Nanobody binding to a GCN5 family acetyltransferase from Sphingobacterium

The site on this Sphingobacterium GCN5 family acetyltransferase poses a problem of mixed chemistry: aromatic and aliphatic side chains lie among acidic ones on a largely helical surface. A binder has to cover the nonpolar groups without stranding the charged ones, which give up water when buried. All structures and effects on binding described here are computed, not measured, and may be mistaken.

Target sequence: MLQYLTDDQIKAKLRLGKSEEQWLGYVQEDDYIILKWLRIDREEDKSFSVVYFESFDEGNEDFMDIYAFSLVDPDKPFGVIHIFPGIVDALEFANFTYKASSHRYISAGMIQEEYRDYMER

Starting nanobody (VHH) sequence: QVQLVESGGGLVQPGGSLRLSCAASGFTDGISAMAWFRQAPGKEREGVSWLSFRSGVTTYVDSVKDRFTISRHNANNTVYLQMNMLKPEDTAIYYCAAKVLDDDDDGDLFTNYWGQGTQVTVSS

Predicted starting complex, target first:
Amino acid sequence: MLQYLTDDQIKAKLRLGKSEEQWLGYVQEDDYIILKWLRIDREEDKSFSVVYFESFDEGNEDFMDIYAFSLVDPDKPFGVIHIFPGIVDALEFANFTYKASSHRYISAGMIQEEYRDYMER
Amino acid sequence: QVQLVESGGGLVQPGGSLRLSCAASGFTDGISAMAWFRQAPGKEREGVSWLSFRSGVTTYVDSVKDRFTISRHNANNTVYLQMNMLKPEDTAIYYCAAKVLDDDDDGDLFTNYWGQGTQVTVSS
């Protein structure tokens, strides 16, 4: 069961070094679909990265590992990365740049539940 | 009473420059960041530039990088957007926004306050 993090959980988990993710939707092209999602990580130097992904939708009923999907931009094999000195800057940047919602963050690894819900739409 | 007052919009030829300003007042909890957004006719409002009041970090949407600069007046809560090498595609209503940290569990982490907007028109 997919559970979205509360505001307190978002901040507390990031302070503990637990990564978070958010499903941002998709764009339908003529022959393919681009999936959009992001992850926030704490780095070893205690900074925080916001990583934005655009992936091809390569899944099916038997293969839902979104982490294995090909990224759209081959020049950015690790996504689009921005680094911030603090949690608040990272969260506000994600909201400003990618329209991330504060009530739709999930623990890292759970993004595949969002993908399953998308597949069953 | 919180208030955001934008100024500096107008009509300019392609290649020209404008400087927008936004003065924020009445914020008792402190401003976490200020930003500029824009909305062209028939389009959704998009972020243009963002400035953290905590760290001084800035960011820009790709389409304005190296042409626009966000800055803050040293002694107050006024931000500027210097817009150079303006293109017809920059035509929009430009909105100033102030973001204040909101720690409750049942909403966004930030409360956004918006100005009324100032029109920028770039045409030959």
């Amino acid at each position: 069961m997919l559970q979205y993090l509360t505001d307190d959980q978002i901040k507390a988990k990031l302070r503990l070094g637990k990564s978070e993710e958010q499903w941002l939707g998709y764009v339908q092209e003529d022959d393919y679909i681009i999936l959009k999602w992001l992850r926030i990580d704490r780095e070893e130097d205690k900074s925080f990265s916001v990583v934005y992904f655009e992936s091809f939708d390569e899944g099916n009923e038997d293969f839902m590992d979104i982490y294995a999907f090909s990224l759209v931009d081959p020049d950015k094999p690790f996504g689009v990365i921005h680094i911030f000195p603090g949690i608040v800057d990272a969260l506000e940047f994600a909201n400003f740049t990618y329209k991330a919602s504060s009530h739709r963050y999930i623990s890292a690894g759970m993004i595949q539940e969002e993908y399953r819900d998308y597949m069953e739409r | 009473q919180v208030q955001l007052v934008e100024s500096g919009g107008g009509l300019v030829q392609p290649g020209g420059s404008l400087r927008l300003s936004c003065a924020a007042s009445g914020f008792t909890d402190g401003i976490s960041a200020m930003a500029w957004f824009r909305q062209a006719p028939g389009k959704e409002r998009e972020g243009v530039s963002w400035l953290s009041f905590r760290s001084g970090v800035t960011t820009y949407v790709d389409s304005v990088k190296d042409r626009f600069t966000i800055s803050r007046h040293n002694a107050n809560n006024t931000v500027y957007l210097q817009m150079n090498m303006l293109k017809p595609e920059d035509t929009a209503i430009y909105y100033c926004a102030a973001k204040v940290l909101d720690d409750d569990d049942d909403g966004d982490l930030f409360t956004n306050y918006w100005g009324q907007g100032t029109q920028v028109t770039v045409s030959s």

Residues are numbered sequentially along each chain, not by an antibody scheme. At the start, W50 in the binder's CDR2 lies across target F84, D89, E92, F93 and F96, while CDR1 meets target E92 and F96, and CDR3 reaches toward target D7 and S102. Every swap is in the binder, and each trial is compared with the reference, the best design up to that point.

The first trial, R54S/K99N, is predicted to improve binding. In CDR2, R54 rests on target V88, whereas serine only grazes target D89. In CDR3, binder K99 hydrogen bonds to target N95, while asparagine bonds to target E92 and lies against E92 and F96. A short neutral amide may suit this partly aromatic spot better than lysine, although the two swaps cannot be separated. The pair is carried forward despite the loss of a salt bridge from binder D103 to target K11.

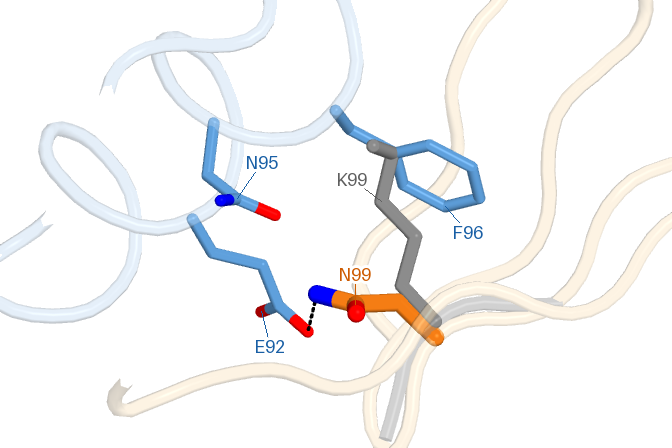
K99N near target E92, N95 and F96, with the old binder laid onto the new pose, the old side chain gray, the new one orange and target residues blue. Dashes in these pictures mark polar contacts in a single prediction; the discussion ignores those that don't recur across predictions.

L109P, in CDR3, leaves predicted binding about the same. The leucine's backbone hydrogen bond to target S102 gives way to packing between proline and that serine. One contact may offset the other, and the reference keeps leucine.

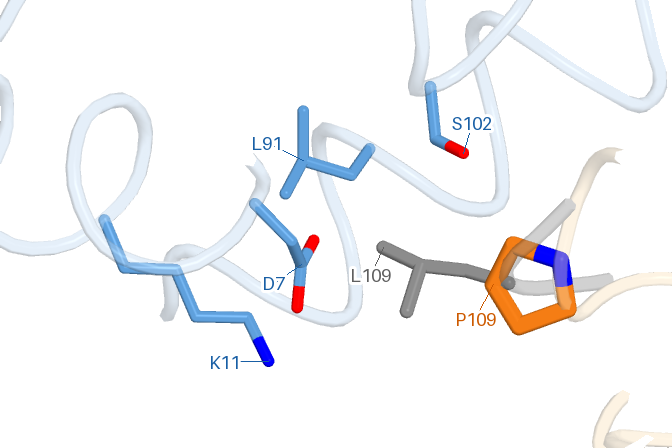
L109P with target D7, K11, L91 and S102.

Together, G107N/N112P are predicted to impair binding and are not retained. Position 107 keeps its backbone hydrogen bond to target H103, but proline at 112 cannot reproduce the asparagine's bond to target N95 and only brushes F96. The lost bond or a more constrained CDR3 could be responsible.

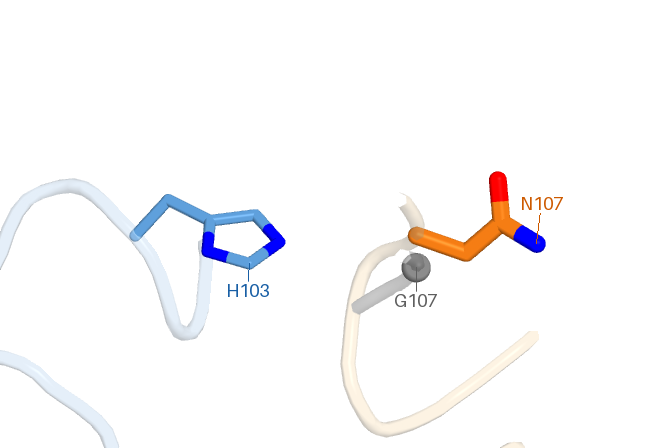
G107N beside target H103.

In CDR1, S32Y/A35L is predicted to impair binding severely. In the reference, S32 hydrogen bonds to target E92 and A35 sits against target F96. The variant yields no reliable pose, so its contacts are unknown. Both replacements are much larger, making crowding a plausible cause, and both are discarded.

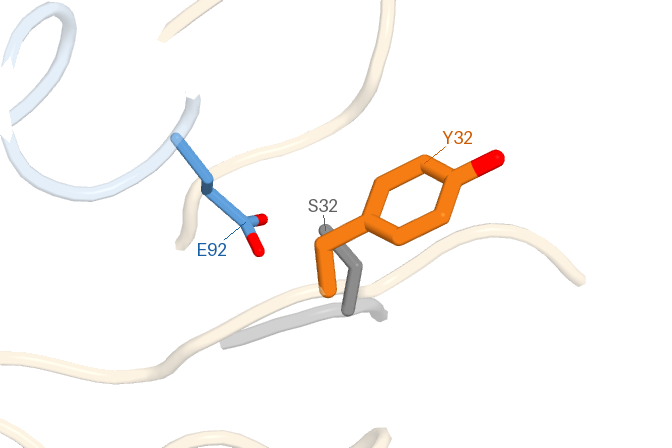
S32Y near target E92, with the variant laid onto the earlier design's pose.

G107A makes little difference to predicted binding. Alanine preserves the hydrogen bond to target H103, which uses the binder's backbone and needs no particular side chain. This CDR3 position apparently has room for a methyl group, but glycine stays.

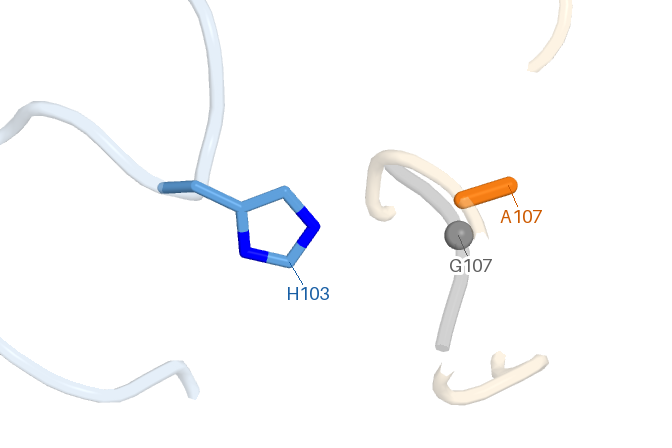
G107A beside target H103.

The next trial, F110N, is predicted to impair binding greatly. The phenylalanine in CDR3 lies against L91, E92 and N95 on a target helix. Asparagine hydrogen bonds to N95 but leaves the other two, and the backbone bonds from binder G107 and L109 to target H103 and S102 also vanish. The ring, which is kept, probably both covers the helix and supports the neighboring loop.

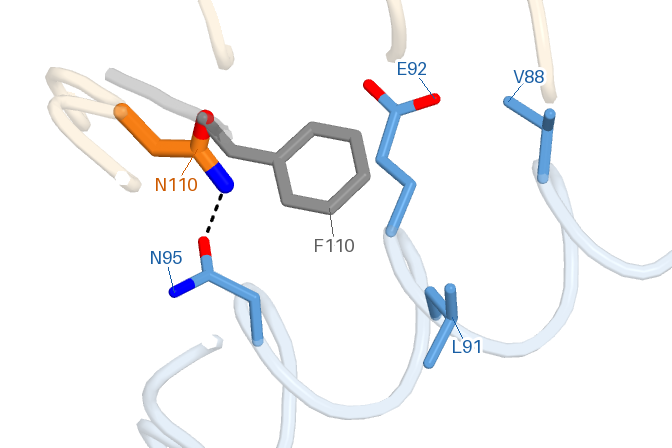
F110N with target V88, L91, E92 and N95.

A33S/L109V is predicted to improve binding and becomes the reference. In CDR1, A33 touches target E92 and F96, while serine adds a hydrogen bond to E92, a natural partner for a hydroxyl. Valine at 109 loses the backbone bond to target S102 and has no consistent contact in this model. Binder D108 now bonds to S102 through backbone and forms a salt bridge with target K11, though it also nears the like-charged D7. The gain could come from the hydroxyl, the rearranged CDR3 or both.

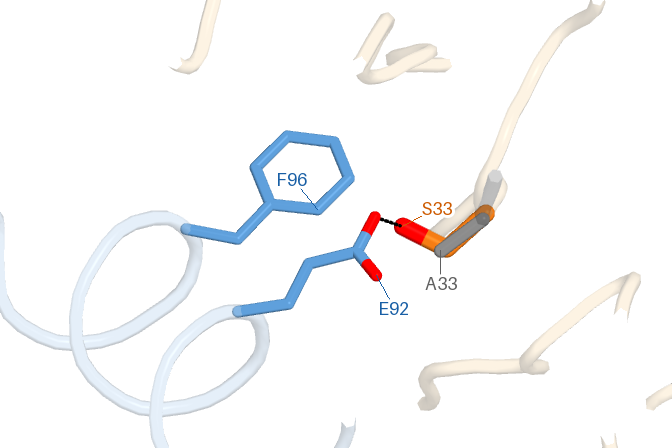
A33S with target E92 and F96.

Next, N99Y is predicted to improve binding. The asparagine hydrogen bonds to target E92 and contacts E92 and F96. Tyrosine packs against E92 and N95 and hydrogen bonds to both N95 and the backbone of F96, suggesting that a broad ring with a polar tip suits this part of the helix. Nearby, binder framework residue E44 trades a salt bridge with target K36 for one with target K99. Y99 is carried forward.

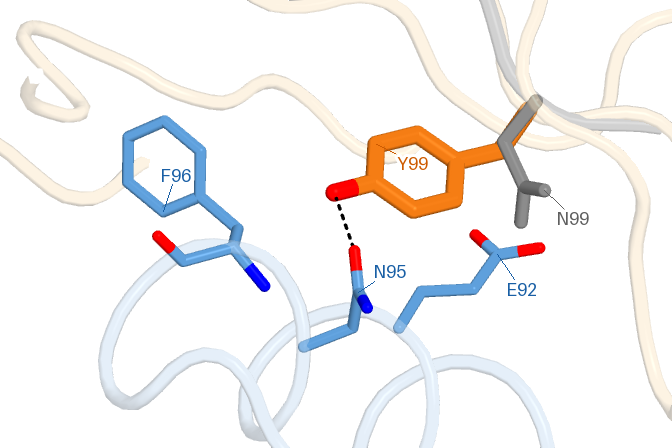
N99Y near target E92, N95 and F96, with the old binder laid onto the new pose.

With D104N, predicted binding is essentially unchanged. Aspartate and asparagine alike make only marginal contact with target D7, so this CDR3 charge is probably too peripheral to matter much. The reference keeps aspartate.

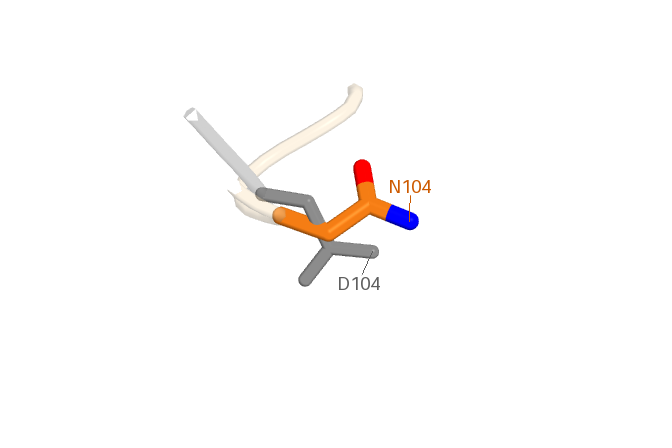
D104N, with no target residue close enough to be drawn.

S32A is predicted to impair binding. Removing the hydroxyl removes a CDR1 hydrogen bond to target E92, and alanine merely skims V88 and E92. Because this swap stands alone, it suggests that the carboxylate benefits from a donor here even with binder S33 next door. Serine remains.

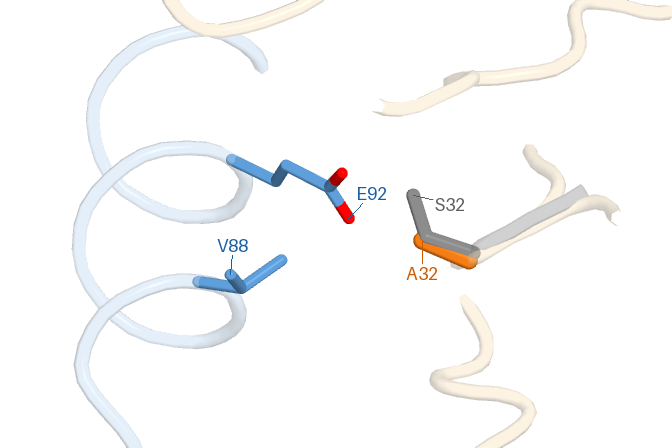
S32A with target V88 and E92.

The CDR3 pair F110I/N112S is also predicted to impair binding and is set aside. Isoleucine still contacts target L91 and E92 but lacks the ring's contact with N95, and serine loses the faint touch that N112 makes on the same residue. Packing from binder T59 onto target F96 and from V109 onto L91 disappears too. Reduced coverage of the helix would fit the F110N result, although N112S may contribute.

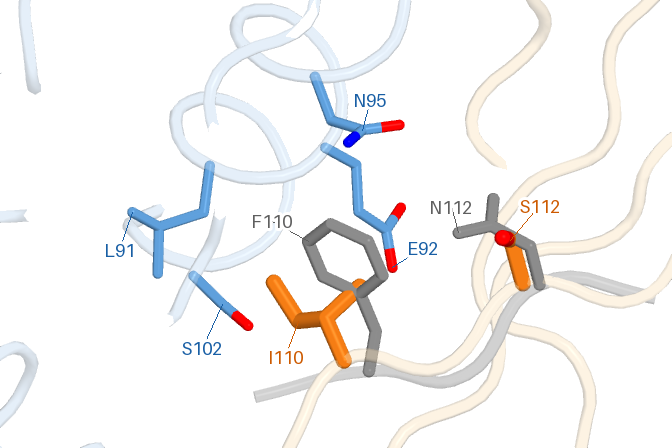
F110I/N112S with target L91, E92, N95 and S102.

D104E/D108E has no appreciable effect on predicted binding. Position 104 still just grazes target D7, while glutamate at 108 keeps the aspartate's hydrogen bond to target H103 and adds some packing against it. This edge seems to tolerate longer acids without rewarding them, so neither is adopted.

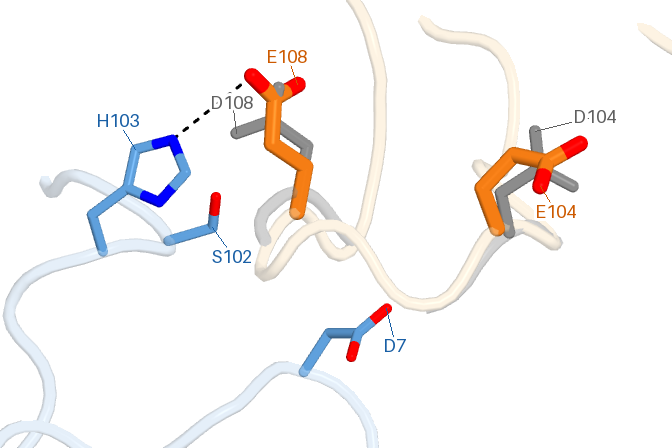
D108E and D104E with target D7, S102 and H103.

Y99N/D105N is predicted to impair binding, and the pose shifts. Asparagine at 99 returns to its bond with target E92, giving up the tyrosine's bonds to N95 and the F96 backbone, and binder E44 switches back from target K99 to K36. Neutralizing D105 removes a like charge near target D7 and D8 but creates no lasting contact. The earlier N99Y result points to the loss of tyrosine as the likely cause, and the reference stands.

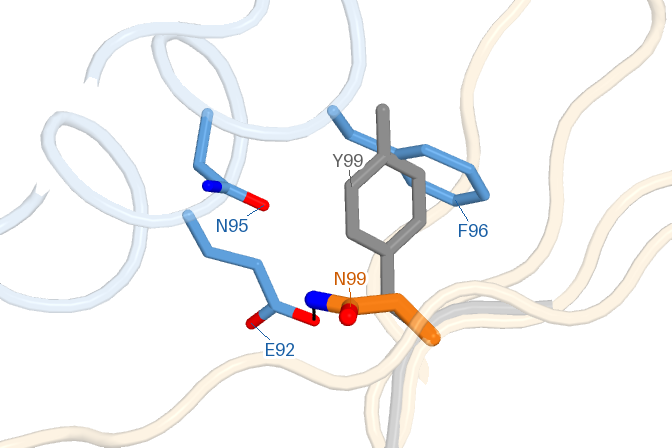
Y99N near target E92, N95 and F96, with the old binder laid onto the new pose.

For A35V/S54Y, the prediction is sharply impaired binding, and neither swap is kept. Valine contacts target F96 just as alanine does, while tyrosine, like the serine it replaces, scarcely reaches target D89 and also brushes G86. Binder T59 loses contact with F96. These modest changes do not explain so large an effect, though both unfavorable trials involving position 35 enlarge it.

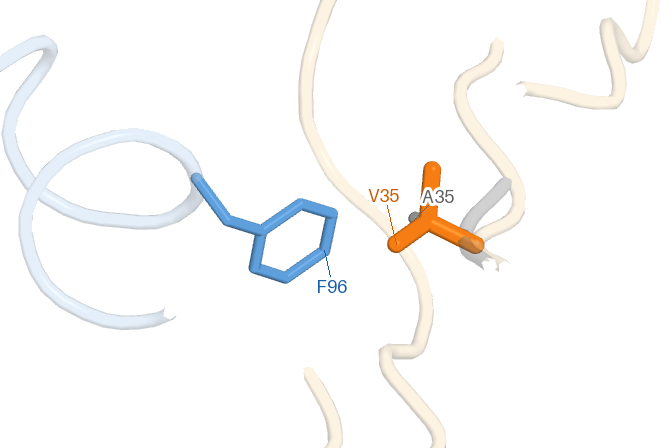
A35V beside target F96.

W50E/G107S is predicted to impair binding drastically, leaving no dependable pose. In the reference, W50 spans target F84, D89, E92, F93 and F96, whereas G107 only skirts target D7, S102 and H103. Glutamate would remove the large aromatic surface and bring a negative charge near two acids. That makes W50E the likelier cause, especially as alanine is tolerated at 107, but it is not tested alone. Both swaps are dropped.

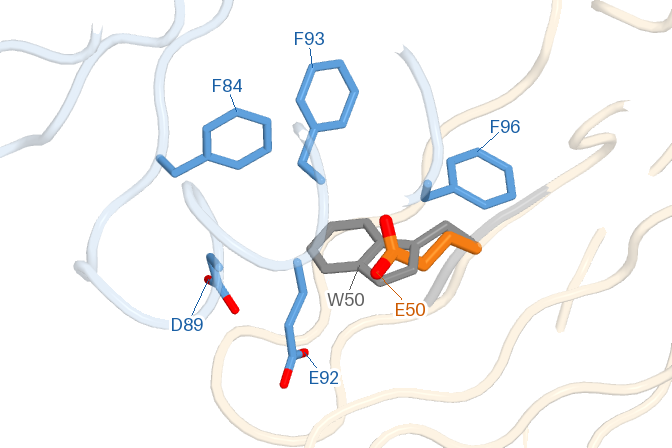
W50E near target F84, D89, E92, F93 and F96, with the variant laid onto the earlier design's pose.

D105G leaves predicted binding near that of the reference. The aspartate lies close to target D7 and D8, and glycine removes this apparent repulsion without making a stable contact. The charges may be well screened by water at this edge of CDR3. Aspartate stays.

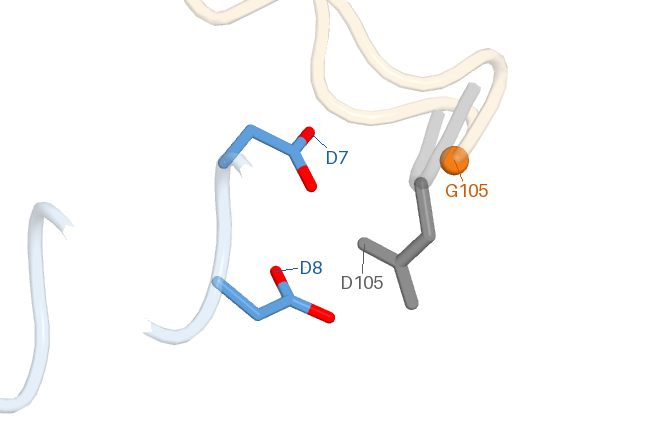
D105G with target D7 and D8.

S55N/D105E is predicted to impair binding and is not carried forward. In CDR2, asparagine keeps the serine's packing on target P85 and its hydrogen bond to D89, while glutamate at 105 has no persistent target contact. Binder W50, however, loses contact with target F93. The larger residue at 55 may disturb the seating of CDR2, but the cause is uncertain.

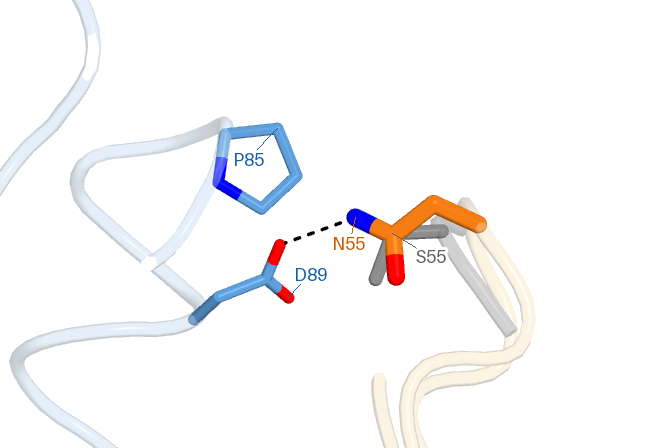
S55N with target P85 and D89.

Y99L is predicted to impair binding strongly. Leucine packs against target E92 and F96 but cannot make the tyrosine's hydrogen bonds to N95 and the F96 backbone. The salt bridge from binder E44 to target K99 is lost, as is contact between W50 and target E92. Since lysine, asparagine and tyrosine all form hydrogen bonds here, nonpolar bulk alone appears insufficient. Tyrosine is retained.

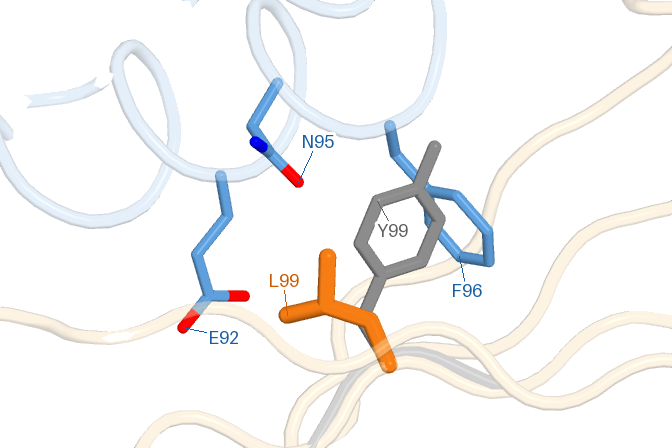
Y99L near target E92, N95 and F96, with the old binder laid onto the new pose.

The best design overall is the one produced by the N99Y trial, carrying A33S/R54S/K99Y/L109V relative to the start. It is predicted to bind far better than the starting nanobody, with a confidently modelled interface. In this model, V109 contacts target D7, L91 and S102 and makes a backbone hydrogen bond to S102.

Final nanobody sequence: QVQLVESGGGLVQPGGSLRLSCAASGFTDGISSMAWFRQAPGKEREGVSWLSFSSGVTTYVDSVKDRFTISRHNANNTVYLQMNMLKPEDTAIYYCAAYVLDDDDDGDVFTNYWGQGTQVTVSS

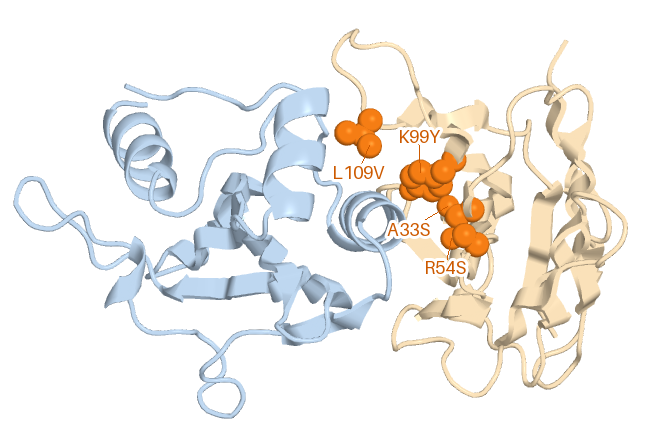
The whole final complex, with the target pale blue, the binder pale orange and side chains that differ from the start as orange spheres.

The predictions favor a binder that covers the target surface from F84 to F96 with aromatic rings and supplies hydrogen bond donors to the polar groups among them. Binder W50 spans the phenylalanine patch, F110 covers target L91, E92 and N95, and Y99 combines packing with bonds to target N95 and the F96 backbone. Small hydroxyl side chains complete the interface, with binder S32 and S33 bonding to target E92, and S52 and S55 to target D89. Changes to avoid include losing the ring at 110, leucine at 99 and alanine at 32. On the weaker evidence of paired swaps, the predictions also disfavor an acid at 50 and added bulk at 32, 35, 54 or 55. Binder positions 104, 105 and 107 to 109 accept several replacements, and removing negative charge near target D7 and D8 brings no predicted gain by itself.